# Fitting a minibinder to a phage connector protein

The target is a phage gp6-like head-tail connector protein from Hyphomicrobiales, or possibly one domain of it. Its binding site is mostly helical and mixes nonpolar surface with polar and charged side chains.

Target sequence: MTMPVTVAEAKMHLRVEDDLEDAYITGLIETATDYVESVGVASATPVAPAVRHAVLLLVAHFYENRSAAGEQPSNAIAFGVNALLAPHREATL

Starting minibinder, 87 residues: SNAARAAAKKHLADMRIVVDTFRDVIDEGDVDELGISRAALLEPLDNMLVQLEEIREEFEEEEGSDDILAETERLMEDIEDLKARLQ

A model of the two together, with the target as the first chain:
Amino acid sequence: MTMPVTVAEAKMHLRVEDDLEDAYITGLIETATDYVESVGVASATPVAPAVRHAVLLLVAHFYENRSAAGEQPSNAIAFGVNALLAPHREATL
Amino acid sequence: SNAARAAAKKHLADMRIVVDTFRDVIDEGDVDELGISRAALLEPLDNMLVQLEEIREEFEEEEGSDDILAETERLMEDIEDLKARLQ
């Protein structure tokens, strides 16, 4: 699978400077990409800027929720992701 | 209360993630050329303003909440700036 976002891009977004979590962050990118595809948006590269930003937004959300077990997800994250993805959803859906 | 403040801080952190991402999108270039809907971005911005006003009202007279109030005001300012750039 070609990733829509590199680990380096995600690390800049997260402000992570070391390489200790690269495998974990790779998994978050894959999870965010799966979510984007699950809502009807293709993730084939090269991805649109909106799709790239939606993946980064989700990665940031998942990264922070890893450290806060049991916390309720914010509607703001879902609303922001949907706003970025709306023009890119498949029209036949 | 401590639980209410912790919940507010988490909510503010999530909104900050969204606002910063939207700013990066708008800074990247003309949103129309990037395939991004101006109207679609305005909707969550307005929703967050409503939520931020509720947070401000909840904590404006509570001791120990200056950090919450400061970030709330910063987010509201950032959102209004983004809305102006999108309109």
């Amino acid at each position: 699978m070609t990733m829509p976002v590199t680990v380096a891009e995600a690390k800049m977004h997260l402000r992570v400077e070391d390489d200790l979590e690269d495998a974990y962050i790779t998994g978050l990118i894959e999870t965010a990409t799966d979510y984007v595809e699950s809502v009807g948006v293709a993730s084939a590269t090269p991805v649109a800027p909106a799709v790239r930003h939606a993946v980064l937004l989700l990665v940031a959300h998942f990264y922070e929720n890893r450290s806060a077990a049991g916390e309720q997800p914010s509607n703001a994250i879902a609303f922001g992701v949907n706003a970025l993805l709306a023009p890119h959803r498949e029209a036949t859906l | 209360s401590n639980a209410a403040r912790a919940a507010a801080k988490k909510h503010l952190a999530d909104m900050r993630i969204v606002v910063d991402t939207f700013r990066d999108v708008i800074d990247e270039g003309d949103v129309d050329e990037l395939g991004i809907s101006r109207a679609a971005l305005l909707e969550p911005l307005d929703n967050m303003l409503v939520q931020l006003e509720e947070i401000r009202e909840e904590f404006e007279e509570e001791e120990g909440s200056d950090d919450i109030l400061a970030e709330t005001e910063r987010l509201m300012e950032d959102i209004e700036d983004l809305k102006a750039r999108l309109q």

Every structure and binding outcome here comes from computational prediction rather than measurement.

At the start, the binder's first helix lies against target residues including His53, Leu57, Ile77 and Leu84. A loop passes the target's Pro49, Ala50 and His88, and the second helix meets its Phe79 and Ala83. Each round mutates the running best binder, initially this starting design.

## Along the first helix

Is p.Glu28Leu/p.Ala40Ile a gain, a loss or neutral for predicted binding? A loss. The binder's Glu28 forms a salt bridge with target Arg52 and a hydrogen bond to target His53, while its Ala40 rests on target Ala83. Leucine can make neither polar interaction, and isoleucine may crowd a close fit. The variant has no reliable bound model, and either mutation could be responsible.

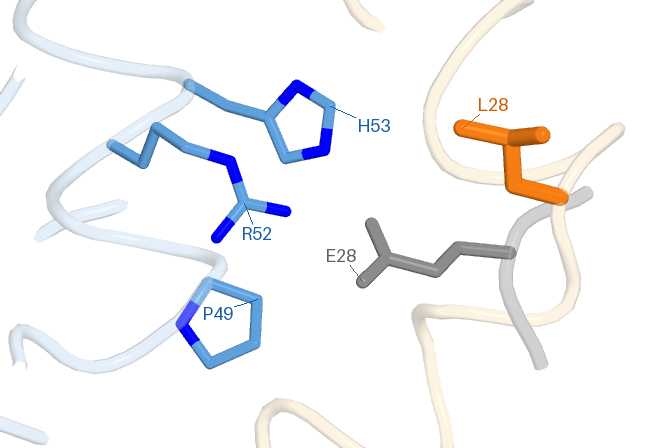
The site of p.Glu28Leu, with the old side chain gray, the new one orange, and target Pro49, Arg52 and His53 blue. In every panel, a dashed line is a polar contact in that particular model; the text counts only contacts that most of the models share.

Does p.Val18Ser lose affinity for the target? Yes, predicted affinity falls. Valine sits against target Ile77, whereas the serine variant cannot be placed with confidence. A small, polar side chain is probably a poor partner for that hydrocarbon surface.

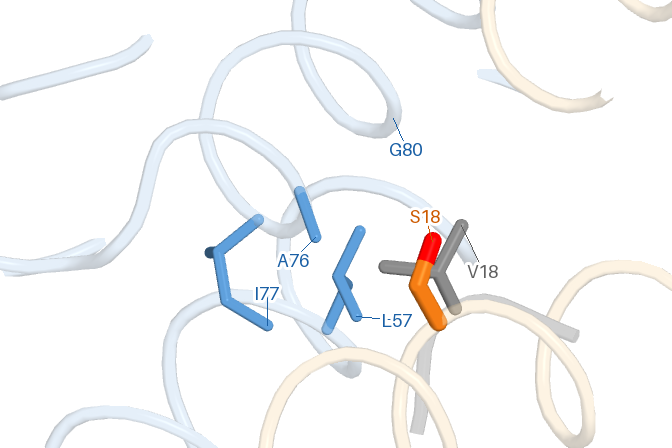
The site of p.Val18Ser, with target Leu57, Ala76, Ile77 and Gly80.

Is modelled binding worse or better with p.Glu28Arg? Worse. A positive charge replaces the negative one that pairs with target Arg52, and the binder's placement becomes uncertain. Losing the salt bridge is a plausible cost, shared with the earlier leucine, and arginine may add repulsion.

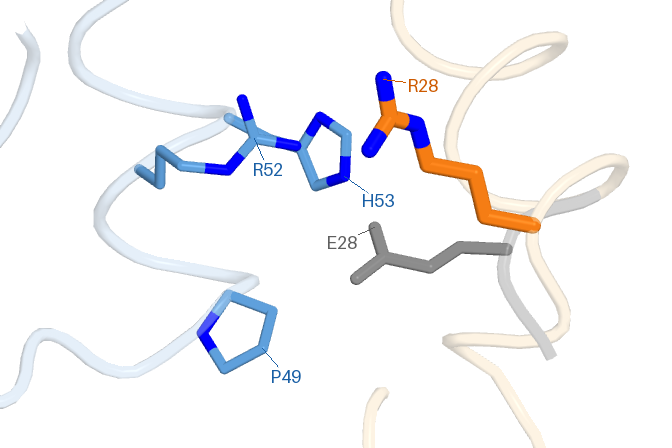
The site of p.Glu28Arg, with target Pro49, Arg52 and His53.

Briefly, what does p.Asp14Phe do to predicted binding? It impairs it. Aspartate lies against target Ile77, which might seem to invite a hydrophobic replacement, yet phenylalanine yields no convincing complex. The ring may be too bulky, or the position may need a polar group.

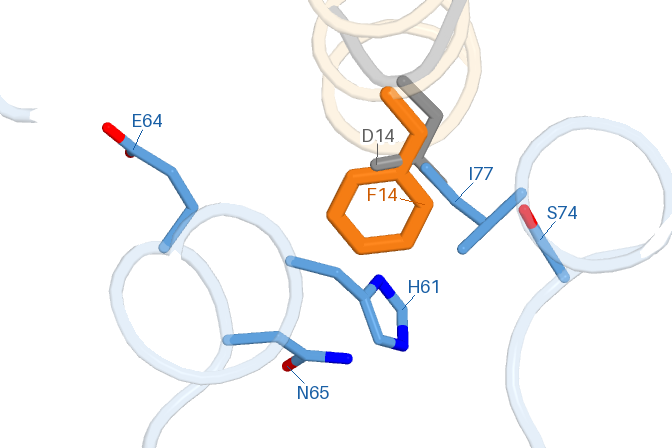
The site of p.Asp14Phe, with target His61, Ser74 and Ile77.

Would you call p.Val25Gln a gain, a loss or neutral? A predicted loss. Valine offers target His53 a compact nonpolar surface, which the longer, polar glutamine may fail to reproduce. No dependable bound arrangement emerges, and the starting design remains the running best.

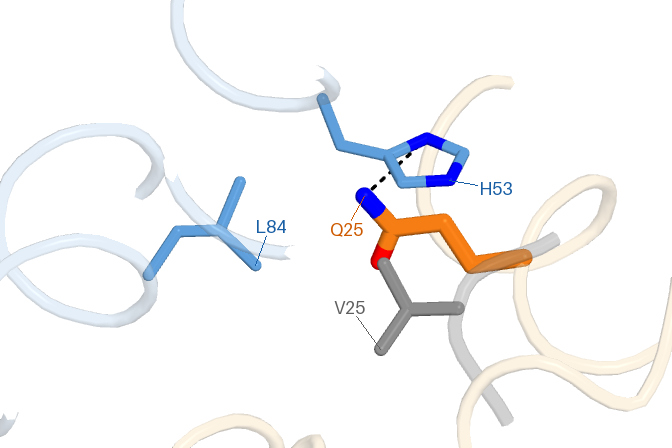
The site of p.Val25Gln, with target His53 and Leu84.

## Around the target's Ile77 and Gly80

Does p.Val18Ile/p.Phe22Tyr lose affinity? No, it gains predicted affinity, and both mutations are carried forward. The binder's Ile18 keeps valine's contact with target Ile77 and also reaches target Ala76 and Gly80. Its Tyr22 preserves the ring's packing against target Gly80 and Leu84 and adds a hydrogen bond to that glycine's backbone. On the second helix, binder Leu41 now meets target Leu84, and binder Pro44 meets target Gly80. Fuller packing may explain the gain, though this round cannot separate the two mutations.

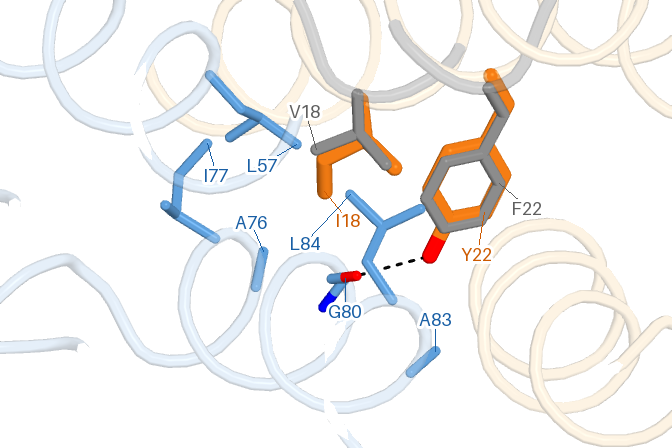
The sites of p.Val18Ile/p.Phe22Tyr, with target Ala76, Ile77, Gly80 and Leu84.

Is binding expected to be worse or better with p.Ile17Leu? Better, so leucine joins the running best. Both isomers touch the target's Leu57, Ala60, His61 and Ile77, so the contacts alone do not explain the difference. Leucine's branching may fit more comfortably, and it generally favors a helix more than isoleucine does.

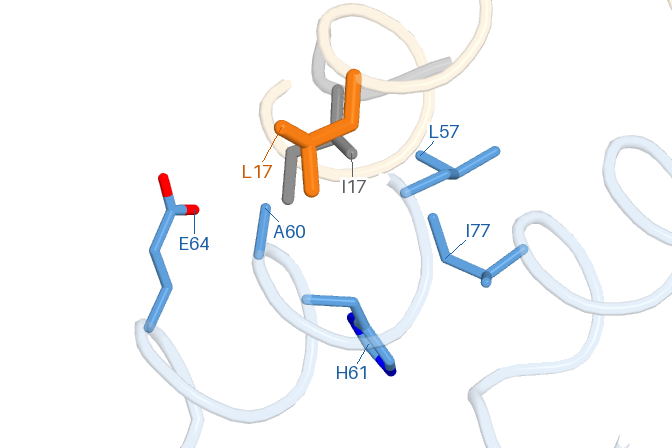
The site of p.Ile17Leu, with target Leu57, Ala60, His61 and Ile77.

In short, how does p.Tyr22Leu affect computed binding? It impairs it severely. The mutation removes both the ring lying on target Gly80 and Leu84 and its hydrogen-bonding hydroxyl, leaving no trustworthy complex. Because glycine has no side chain, it exposes a flat stretch of backbone that a ring probably covers better than branched leucine.

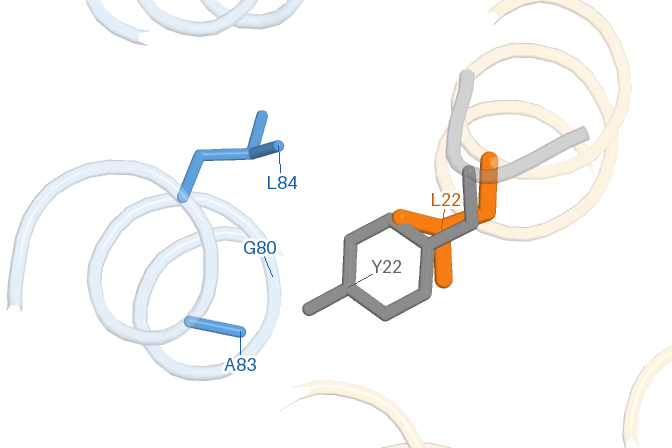
The site of p.Tyr22Leu, with target Gly80, Ala83 and Leu84.

## The third helix

Does p.Asp81Glu count as a gain, a loss or neutral? About neutral in the prediction, and it is not kept. The charge is unchanged, and neither side chain makes lasting contact with the target.

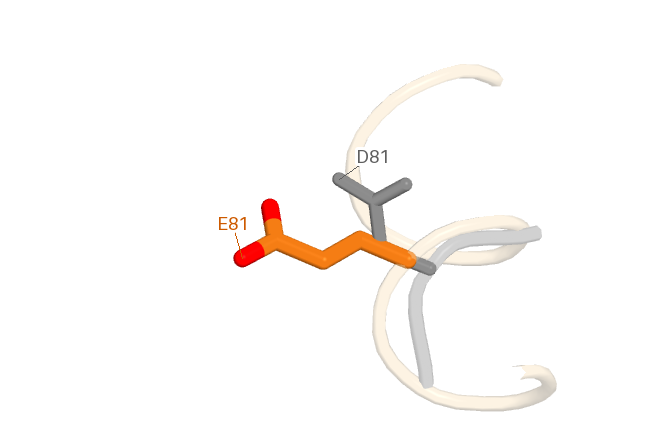
The site of p.Asp81Glu, with no target residue near enough to draw.

## Facing the target's His61 and Phe79

Does p.Asp14Tyr/p.Val25Gln lose affinity? Yes, predicted affinity drops sharply. In the running best, binder Asp14 hydrogen-bonds to target His61 and Ser74 besides touching target Ile77, and binder Val25 leans on target His53. The variant has no credible placement. Glutamine has already proved unfavorable alone in the starting design, so tyrosine cannot take all the blame, although it probably disrupts the aspartate's hydrogen bonds.

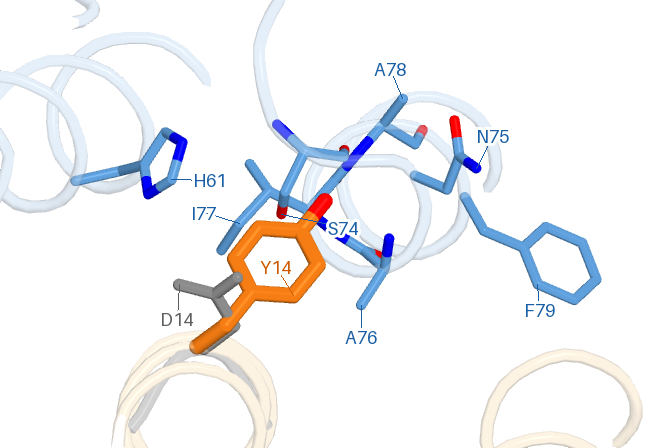
The site of p.Asp14Tyr, overlaid on the earlier design's pose, with target His61, Ser74 and Ile77.

Is modelled binding worse or better with p.Leu17Tyr/p.Pro44Trp? Far worse. Binder Leu17 nestles among the target's Leu57, Ala60, His61 and Ile77, while binder Pro44 lies against the target's Phe79, Gly80 and Ala83. Large rings could overfill either spot, but with two mutations and no reliable complex, the cause stays open.

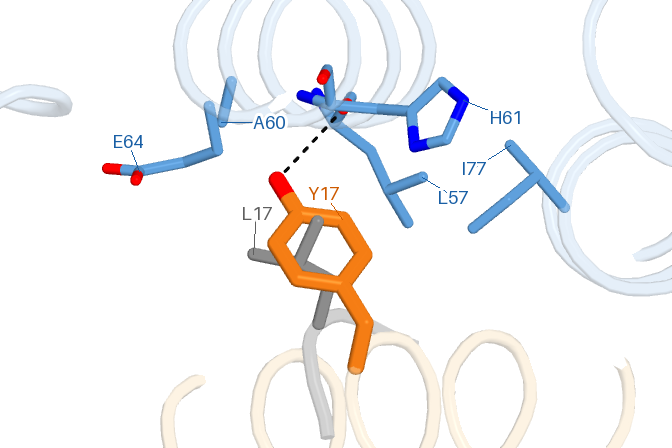
The site of p.Leu17Tyr, with target Leu57, Ala60, His61 and Ile77.

Briefly, what does p.Asp14His/p.Pro44Phe do to predicted binding? It greatly impairs it. Histidine may fail to replace aspartate's hydrogen bonds to target His61 and Ser74, and phenylalanine may not fit where proline meets target Phe79, Gly80 and Ala83. The binder's position is too uncertain to check either idea, and the running best stands.

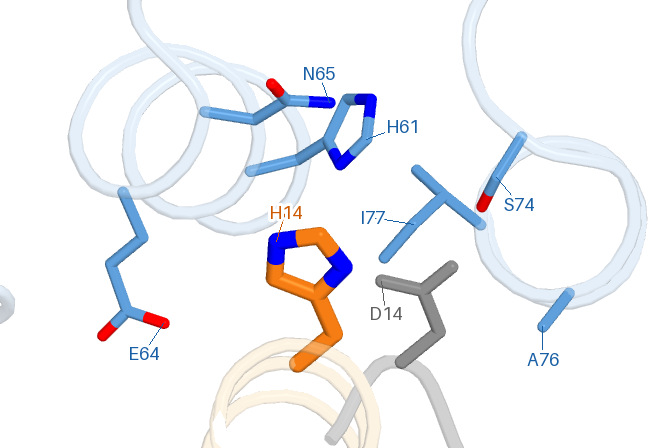
The site of p.Asp14His, with target His61, Ser74 and Ile77.

## Hydrogen bonds from the first helix

Is the reversal p.Tyr22Phe a gain, a loss or neutral? Roughly neutral for predicted binding, so tyrosine stays. Phenylalanine still covers target Gly80 and Leu84, without the hydrogen bond. Binder Ile18 and Pro44 lose touch with target Gly80, while binder Glu43 picks up target Phe79. The ring thus seems to matter more than the hydroxyl, which hints that binder Ile18 drives the earlier paired gain.

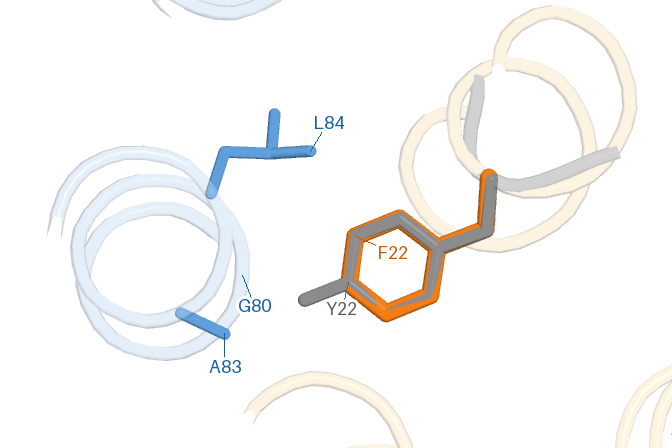
The site of p.Tyr22Phe, with target Gly80, Ala83 and Leu84.

Does p.Asp14Ser lose affinity? Yes, computed affinity is lost, and aspartate stays. Serine still touches target Ile77 but makes neither hydrogen bond to target His61 and Ser74, and binder Ile18 slips away from target Ala76. Since a small replacement fares poorly too, bulk alone cannot explain the results here. Aspartate's carboxylate is probably what counts.

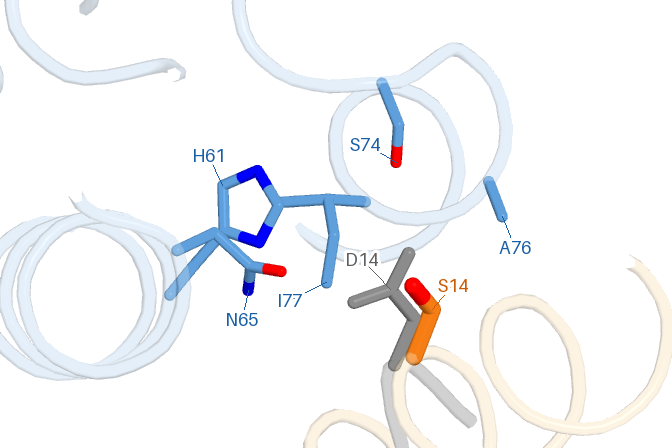
The site of p.Asp14Ser, with target His61, Ser74, Ala76 and Ile77.

## The second helix and the rim

Is predicted binding worse or better with p.Pro44Asn? Better, and asparagine is kept. It only grazes the target's Phe79, Gly80 and Ala83, where proline makes firmer contact. Binder Ile36 gains contact with target Leu84 as binder Leu41 loses it, and binder Asn47 leaves target Phe79. These shifts do not readily explain the gain. Proline lacks the backbone hydrogen used in helical hydrogen bonds, so replacing it may let the second helix form more regularly.

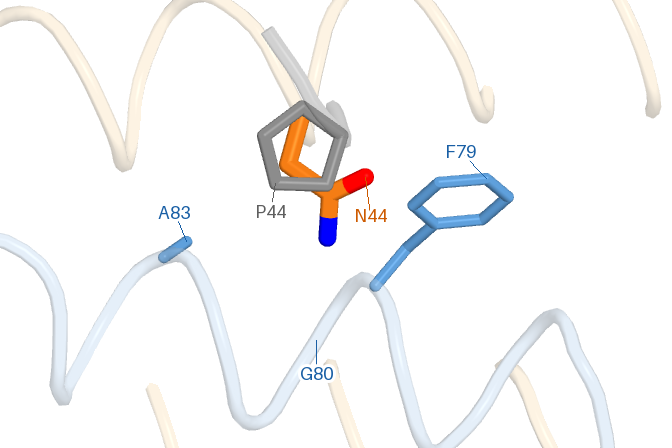
The site of p.Pro44Asn, with target Phe79, Gly80 and Ala83.

In short, how does p.His11Leu/p.Ile55Thr affect modelled binding? It improves it, and both mutations are kept. Binder position 11 merely brushes target Ala76 before and after, and position 55 has no stable target contact in either form. Elsewhere, binder Ile18 gains contact with target Leu57, and binder Asn44 settles against target Phe79. An indirect adjustment of the helices is plausible, but neither mutation can be credited alone.

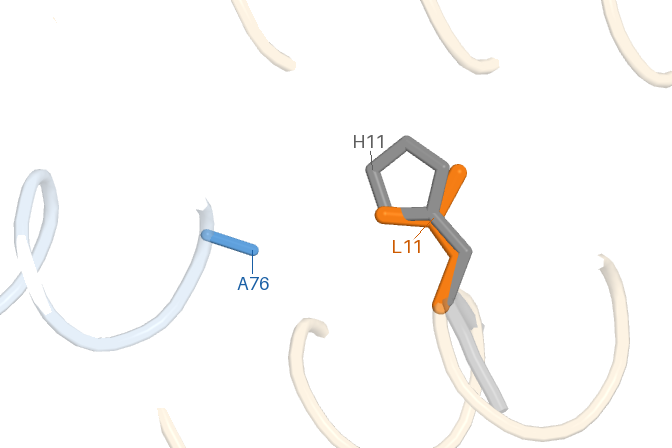
The site of p.His11Leu, with target Ala76.

## The whole interface

The overall best design carries p.His11Leu/p.Ile17Leu/p.Val18Ile/p.Phe22Tyr/p.Pro44Asn/p.Ile55Thr. Its interface is confidently modelled, and it is predicted to bind far better than the starting design.

Final sequence: SNAARAAAKKLLADMRLIVDTYRDVIDEGDVDELGISRAALLENLDNMLVQLEETREEFEEEEGSDDILAETERLMEDIEDLKARLQ

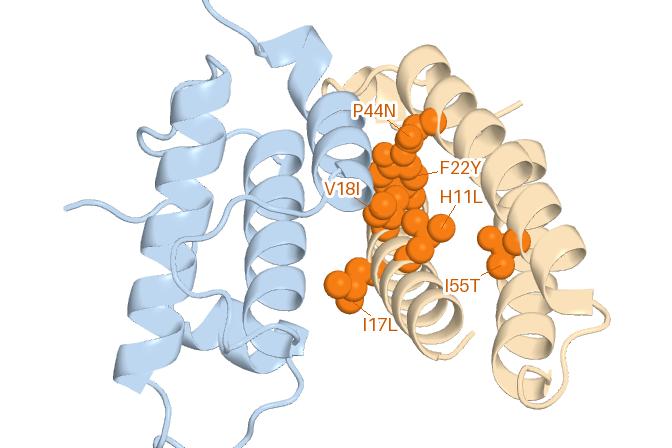
The final complex, with the target pale blue, the binder pale orange, and side chains that differ from the start as orange spheres.

The predictions favor a binder whose first helix carries a closely fitted nonpolar strip. Its Leu17 and Ile18 lie around target Ile77, its Thr21 meets target Leu57, and its compact Val25 rests on target His53. Binder position 22 does best with an aromatic ring, tyrosine or phenylalanine, over target Gly80 and Leu84. An acidic residue is favored at each end of the strip: binder Asp14 for target His61 and Ser74, and binder Glu28 for target Arg52 and His53. In the second helix, asparagine is preferred to proline at position 44, while binder Leu11 and Thr55 are supported only as a pair.

The predictions argue against replacing either acidic anchor, putting polar side chains like those tried at binder positions 18 and 25, or giving up the ring at 22. Bulkier residues at binder positions 17 and 40, and large rings at 44, also look risky, although that evidence comes only from paired mutations.